The target was a four-helix bundle copper-binding protein from Geobacteraceae.

Target sequence: MIMNHPVKPQYDAESMDEFLQAVAACEQACISCADACLAEETRGQLVRCISINNDCADICLVTGRLVSRQTAPDLKVIQSQVQTLAIACNSCKEECRRHSSKYEHCRVCAEACARCADSCARLMTFFPITVGQDSR

Starting nanobody, numbered sequentially rather than by an antibody scheme: QVQLQESGGGLVQAGGSLRLSCAASGSDEIFAIMGWYRQAPGKLRELVAAIYDDGRTRYADSVKGRFTISRDNAKNTVYLQMNSLKAEDTAVYYCNAINHEDTIIEQYWGQGTQVTVSS

In silico complex, binder last:
């Protein structure tokens, strides 16, 4: 699909595919982890985990849609959103790790969030000018 | 604080070679990504090559087969071997490093080194 697009993409196809796959996996892991947390009898101790997972899933969904659109991307919006996703993935990763010794679903989700955050960093190589247009 | 210092630029005839080096100081961290960008007058800065901490590399189509990126993590240094240089490779070349262990993604830039390819 990406190789058949009539407009030349901002990203190479392999990098875009890797990013979108990591984001989609993180979205599903966050949804599943929040739902599993709700089923735990100790869910009162997992309220923050549930909230952060739901936020991260929403941000994954939006980011995946924005990056998929290659015709006339608003690069400042995309760059800022990828940064937001990295923050959300790292927050979710850290919160899930606090619970990973007791809950396998949190351990699995933390790994998905870590991979997604890594993929954000790799995608940033396509944005040589950051917000503010300064190399520092 | 992280500082990146490029070296190895200069004037070269078309078909010639140059090797750029960039050393990072002010951090012991292995950066997730190190790379080279270039900017010709009146043009936007563009990616030339990137190398990840796992050794994977990426190249702009215009330099594939001619340029090779490498890194030495012990020296916190990235290199760009530029062969078969063409006039269109003339630009200021900037070193870049991206940190992946913070809560946000941070990019660091060098001051740039001029590469000029004469006919």
């Amino acid at each position: 699909m990406i190789m058949n697009h009539p407009v030349k993409p901002q990203y190479d196809a392999e990098s875009m595919d890797e990013f979108l796959q990591a984001v989609a996996a993180c979205e599903q892991a966050c949804i599943s982890c929040a739902d599993a947390c709700l089923a735990e009898e100790t869910r009162g101790q997992l309220v923050r985990c549930i909230s952060i997972n739901n936020d991260c899933a929403d941000i994954c969904l939006v980011t995946g849609r924005l990056v998929s659109r290659q015709t006339a991307p608003d690069l400042k919006v995309i760059q800022s959103q990828v940064q937001t996703l990295a923050i959300a993935c790292n927050s979710c990763k850290e919160e899930c790790r606090r619970h990973s010794s007791k809950y396998e679903h949190c351990r699995v989700c933390a790994e998905a969030c870590a991979r997604c955050a890594d993929s954000c960093a790799r995608l940033m190589t396509f944005f040589p000018i950051t917000v503010g247009q300064d190399s520092r | 604080q992280v500082q990146l210092q490029e070296s190895g630029g200069g004037l070269v005839q078309a078909g010639g070679s140059l090797r750029l080096s960039c050393a990072a100081s002010g951090s012991d961290e292995i950066f997730a990504i190190m790379g080279w960008y270039r900017q010709a007058p009146g043009k936007l800065r563009e990616l030339v090559a990137a190398i990840y901490d796992d050794g994977r590399t990426r190249y702009a189509d215009s330099v594939k087969g001619r340029f090779t990126i490498s890194r030495d993590n012990a020296k916190n240094t990235v290199y760009l071997q530029m062969n078969s240089l063409k006039a269109e490779d003339t630009a200021v070349y900037y070193c870049n490093a991206i940190n992946h262990e913070d809560t946000i993604i941070e990019q660091y830039w060098g001051q740039g080194t001029q590469v000029t390819v004469s006919s």

All structures and binding outcomes described here came from prediction, and none was measured.

The first variant, Y52L/I104Y, changed Y52 in the nanobody's CDR2, which lay against target R122, and I104 in CDR3, which rested on target I87. Computed binding went down sharply. The complex could not be modelled reliably, so there were no new contacts to inspect, and neither substitution could be singled out.

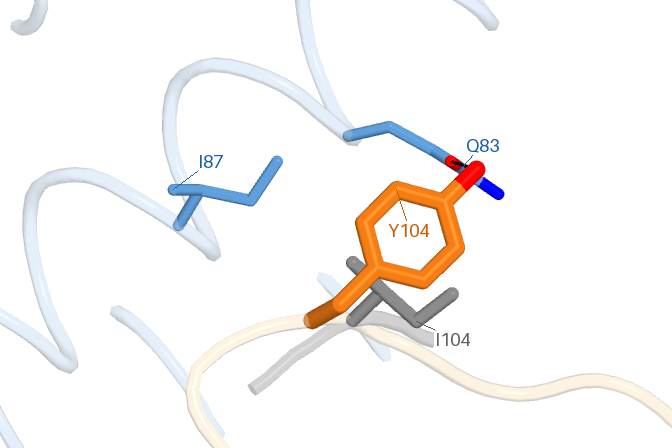
I104Y near target Q83 and I87, with the old side chain in gray, the new one in orange and target residues in blue. Here and below, any dashes link polar atoms that lie close in one sampled model; only those that persist from model to model count as bonds in the text.

D102S replaced a CDR3 aspartate whose backbone formed a hydrogen bond with target N90. Predicted affinity hardly moved, and the starting nanobody remained the working design. Serine only grazed N90, and binder R58 left target F126, suggesting that neither contact was essential.

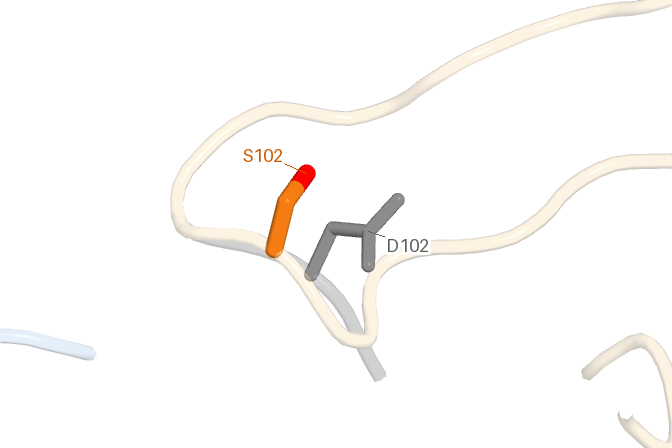
D102S, with no target residue near enough to be drawn.

Y52F removed just the hydroxyl from the CDR2 tyrosine beside target R122. This variant was expected to be a much weaker binder. The ring still met R122, although framework Y37 lost touch with target P128. The hydroxyl appeared to matter, but it had shown no hydrogen bond to the target, so the contacts left the size of the loss unexplained.

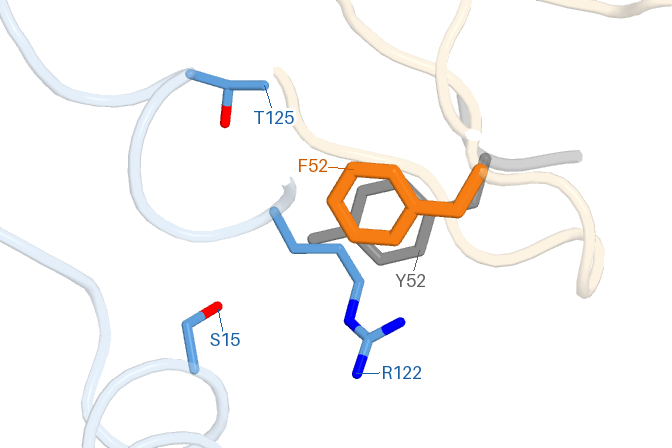
Y52F with target S15, R122 and T125.

Next came I33V/T103L/I104Y. In CDR1, I33 sat against target R122 and T125, while in CDR3, T103 brushed target A86, I87 and N90, and I104 lay on I87. The combination was predicted to stabilize the complex and became the working design.

V33 and Y104 kept their predecessors' partners. L103 settled against N90 and bonded to it through its backbone, as D102 gave up its own bond there. In CDR2, D53 and D54 both formed salt bridges with target R122. Closer CDR3 packing and this charge pairing were plausible reasons for the gain, though no single substitution could claim it.

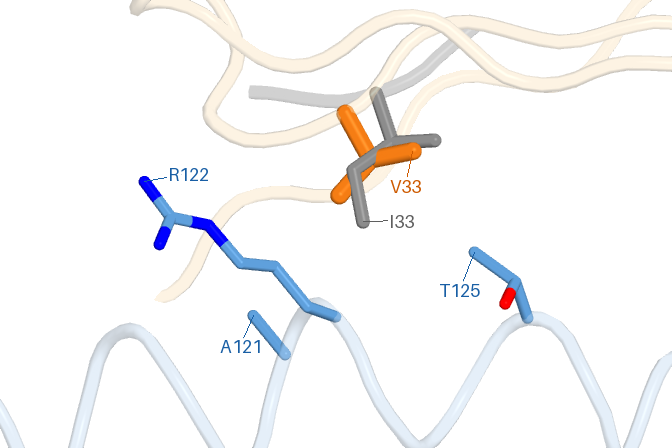
I33V with target A121, R122 and T125.

R58Y/L103T altered CDR2's R58, which at this stage formed salt bridges with target E14 and E18 and a hydrogen bond with S15, and reversed the substitution at 103, where leucine met target N90. The result was a predicted loss. Y58 lay against target D12 and F126, T103 only skimmed I87, and binder H100 lost a hydrogen bond to N90. Removing a positive charge from an acidic patch and loosening CDR3 could each have contributed.

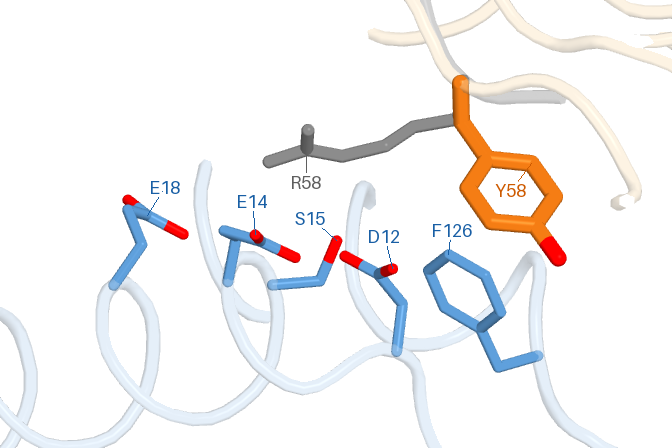
R58Y with target D12, E14, S15, E18 and F126.

V33I/Y52P/I105V touched all three CDRs. V33 and Y52 both contacted target R122, and V33 also reached T125. I105 nestled among target Q83, A86, C120, A121 and M124, with a backbone hydrogen bond to Q83. The substitutions were expected to reduce affinity greatly, and no dependable binding arrangement emerged. Proline, which lacks both the ring and hydroxyl of tyrosine and constrains the backbone, was a likely culprit, but the shorter valine at 105 could also have hurt.

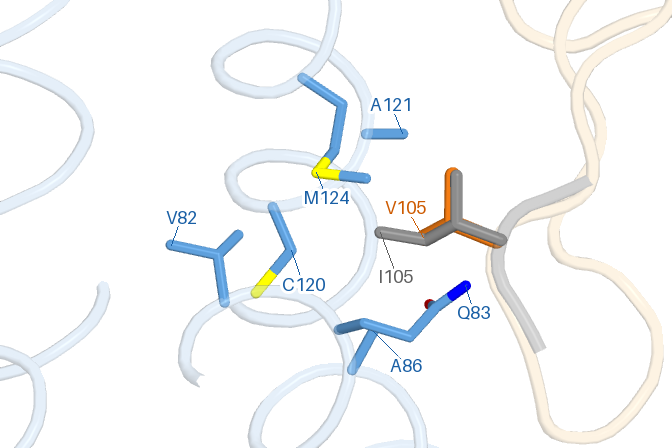
I105V with target Q83, A86, C120, A121 and M124.

In L103I/Y104H, the CDR3 residues being replaced lay against target N90 and I87, respectively. Computed binding went down. I103 kept the backbone bond to N90 but leaned on I87 instead, which H104 also touched. Isoleucine branches closer to the backbone than leucine and may have fitted less well, though these modest contact changes did not settle the cause.

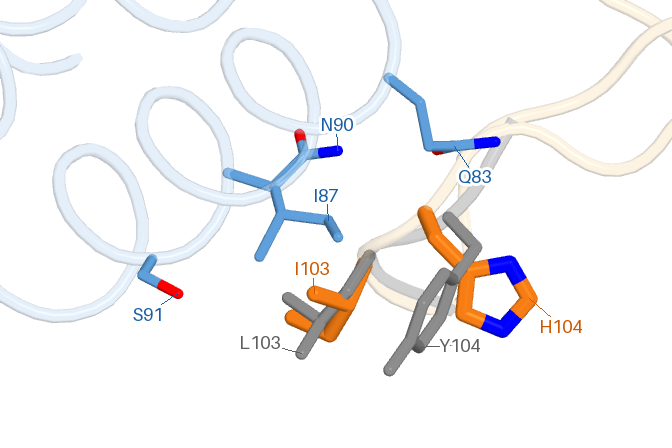
L103I and Y104H with target Q83, I87, N90 and S91.

D54Y/I98S changed a CDR2 aspartate paired with target R122 and a CDR3 isoleucine that covered target A121, M124 and T125. A large predicted loss followed. Y54 touched R122 without a salt bridge, and S98 scarcely reached A121. The nanobody also moved on the target, breaking the hydrogen bond from its Y37 to the backbone of T125. Giving up a charge pair and hydrophobic bulk together probably loosened its seating.

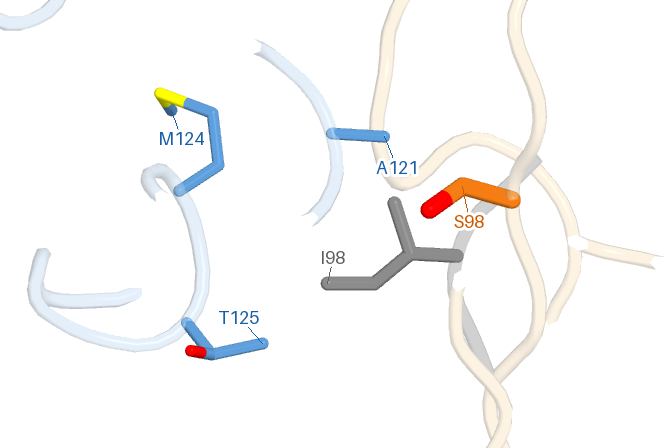
I98S with target A121, M124 and T125.

Q107H replaced a CDR3 glutamine that was hydrogen-bonded to the backbone of target F127. It was predicted to destabilize the complex. Histidine rested against target M124 instead, which in this setting apparently did not make up for the missing bond.

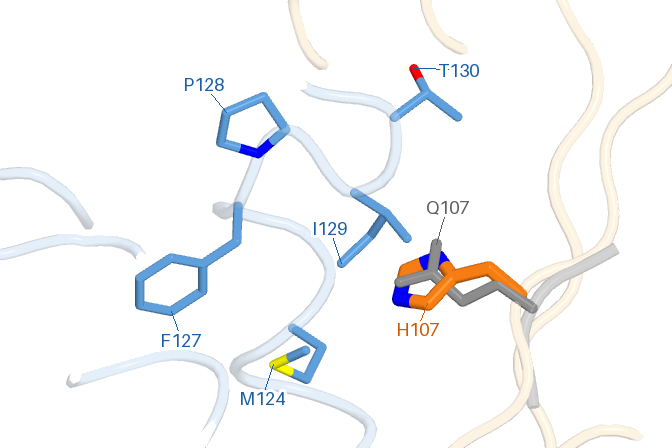
Q107H with target M124, F127, P128, I129 and T130.

I105T put a polar side chain in place of the CDR3 isoleucine lodged among target Q83, A86, C120, A121 and M124. Computed binding fell steeply. Of those partners threonine kept only Q83, and the nanobody repositioned, pulling its Y37 away from target T125 and P128. This lone substitution suggested that I105 was an anchor, filling a largely nonpolar hollow that suited a shorter, hydroxyl-bearing residue poorly.

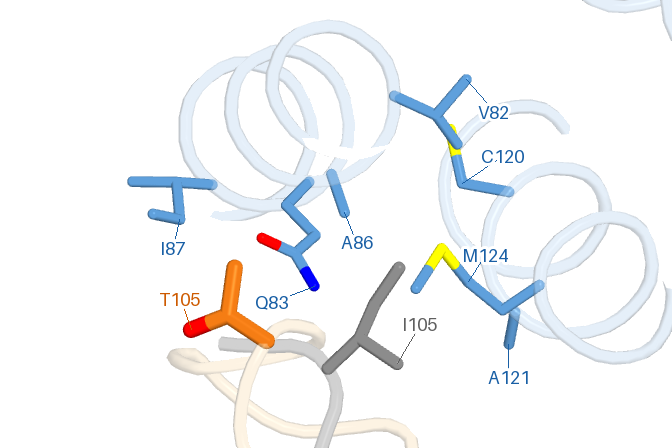
I105T with target Q83, A86, C120, A121 and M124.

Y52E/D53T/I98V changed two CDR2 partners of target R122, one touching it and one salt-bridged to it, along with the CDR3 residue over target A121, M124 and T125. The variant was expected to be a far weaker binder, and its placement on the target was too uncertain to interpret. The result fitted the earlier losses at Y52, although the other substitutions could have shared the blame.

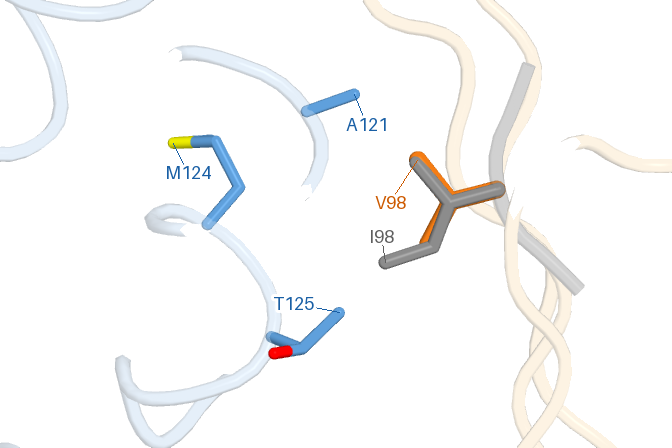
I98V with target A121, M124 and T125.

I98W/I105Y introduced large aromatics at two CDR3 isoleucines, which shared target A121 and M124, with I105 also reaching Q83, A86 and C120. The pair was expected to reduce affinity. W98 kept its predecessor's partners and added a hydrogen bond to the A121 backbone, but the nanobody sat differently and Y105 made no lasting contact with the target. Tyrosine was probably too large for the hollow that isoleucine had filled.

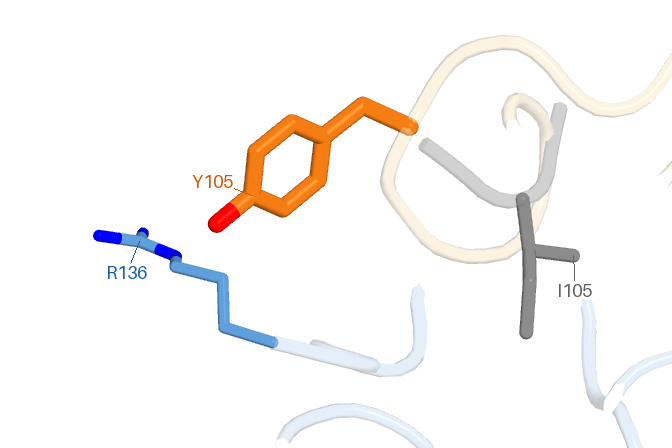
I105Y near target R136, with the old binder superimposed on the new pose.

I98T/H100N paired another substitution at the CDR3 residue over target A121, M124 and T125 with one at H100, which hydrogen-bonded to target N90 and D118 and touched A117. Predicted affinity was essentially unchanged, and the working design stayed. T98 retained only A121, while N100 bonded to D118 and the A117 backbone. Both CDR2 salt bridges to target R122 disappeared, but binder Q107 gained contacts with target P128 and I129. Gains may have offset losses, and neither I98 nor those bridges seemed indispensable.

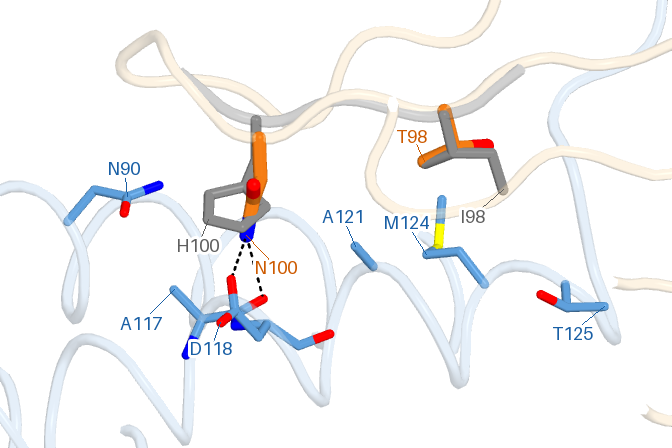
H100N and I98T with target N90, A117, D118, A121, M124 and T125.

E106V/Q107H combined a substitution at a CDR3 glutamate that had no persistent target partner with one at the glutamine bonded to the backbone of target F127. Computed binding went up, and this variant became the working design.

H107 again lay on target M124, V106 found no regular partner, and binder L103 extended its contacts to target I87 and S91. Because Q107H alone had been a predicted loss, E106V made the difference, at least alongside histidine. Its effect seemed indirect, perhaps through removing a charge or changing how the loop sat.

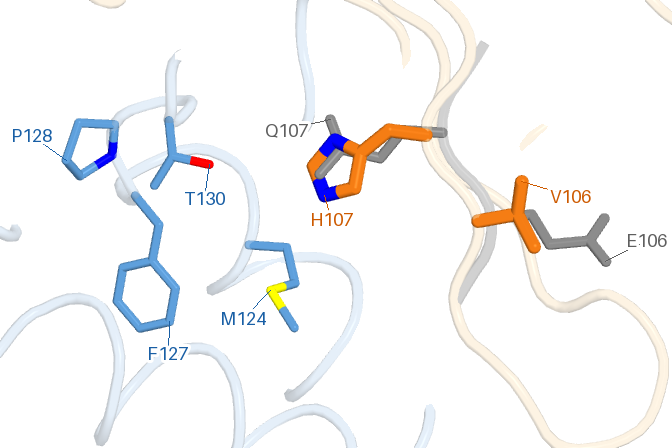
Q107H and E106V with target M124, F127, P128 and T130.

A32I enlarged a CDR1 alanine that only just reached target A121. It was expected to enhance affinity and was carried forward. Isoleucine pressed against both D118 and A121 on the target helix, probably filling space that alanine had left empty. The gain came even though binder R58 lost its salt bridge to target E18, while picking up contact with F126.

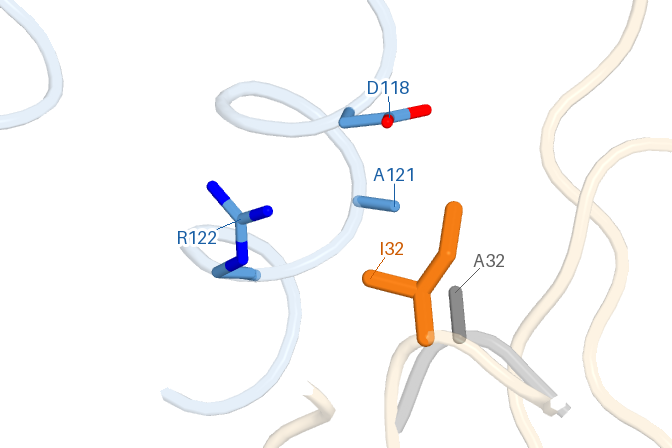
A32I with target D118, A121 and R122.

Y104D exchanged the CDR3 ring resting on target I87 for a small acidic side chain. Computed binding held about level, and tyrosine was retained. Aspartate still touched I87, implying that this contact did not require an aromatic ring.

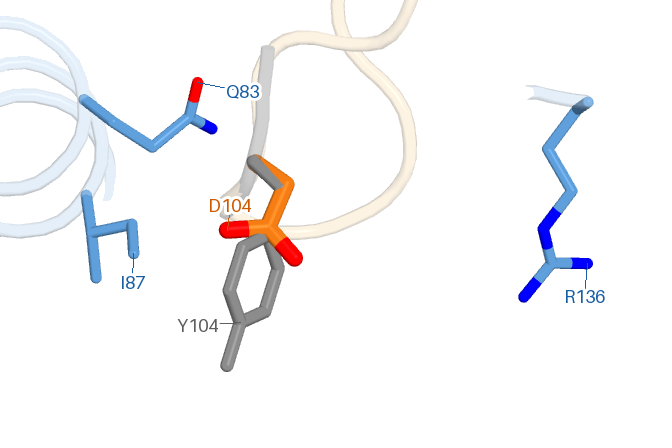
Y104D with target Q83, I87 and R136.

H100I replaced the CDR3 histidine that hydrogen-bonded to target N90 and D118 and lay against A117. The variant was expected to be a weaker binder. Isoleucine touched N90 and A117 but formed neither hydrogen bond. Since asparagine had been tolerated here alongside I98T, the position seemed to need a polar side chain rather than histidine specifically.

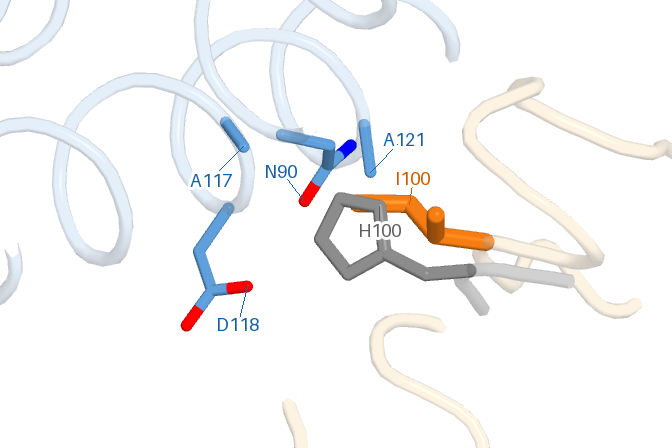
H100I with target N90, A117, D118 and A121.

V106A shortened a CDR3 valine that by then brushed target S135. No appreciable change in affinity was predicted, and valine stayed. Alanine had no consistent target contact, supporting the idea that the earlier benefit came from losing glutamate more than from gaining valine.

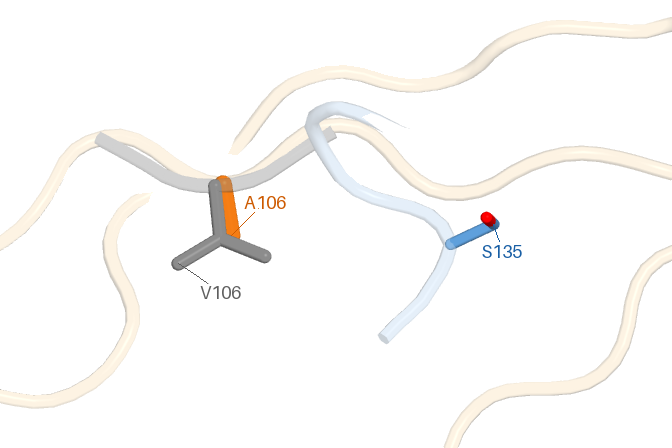
V106A near target S135.

The best design overall carried A32I/I33V/T103L/I104Y/E106V/Q107H. Its interface was modelled with confidence, and it was expected to be a much stronger binder than the starting nanobody.

Final sequence: QVQLQESGGGLVQAGGSLRLSCAASGSDEIFIVMGWYRQAPGKLRELVAAIYDDGRTRYADSVKGRFTISRDNAKNTVYLQMNSLKAEDTAVYYCNAINHEDLYIVHYWGQGTQVTVSS

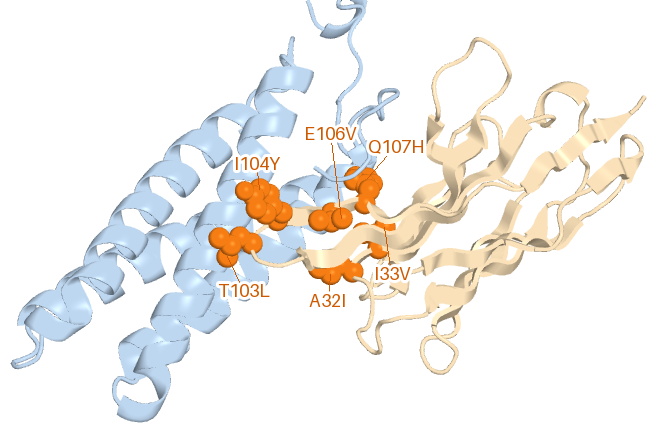
The final complex, with the target in pale blue, the nanobody in pale orange and side chains that differ from the start as orange spheres.

For this target, the predictions favored a binder anchored by a medium-sized hydrophobic side chain, I105, among target A86, C120, A121 and M124, with a second, I32, against target D118 and A121. They favored tyrosine at binder 52, which in the final model lay against target R122 and hydrogen-bonded to T125, and a hydrogen-bonding side chain at binder 100, facing target N90 and D118. With less certainty, they supported leucine at binder 103 along target I87, N90 and S91, and arginines in CDR2, where R56 paired with target E18 and R58 bonded to T125. Binder positions 102 and 104 were more forgiving, and 106 did well with a small uncharged residue. The substitutions to avoid were any replacement of Y52, even by phenylalanine, a polar or bulky residue at 105, a purely hydrophobic one at 100, and histidine at 107 while glutamate remained at 106.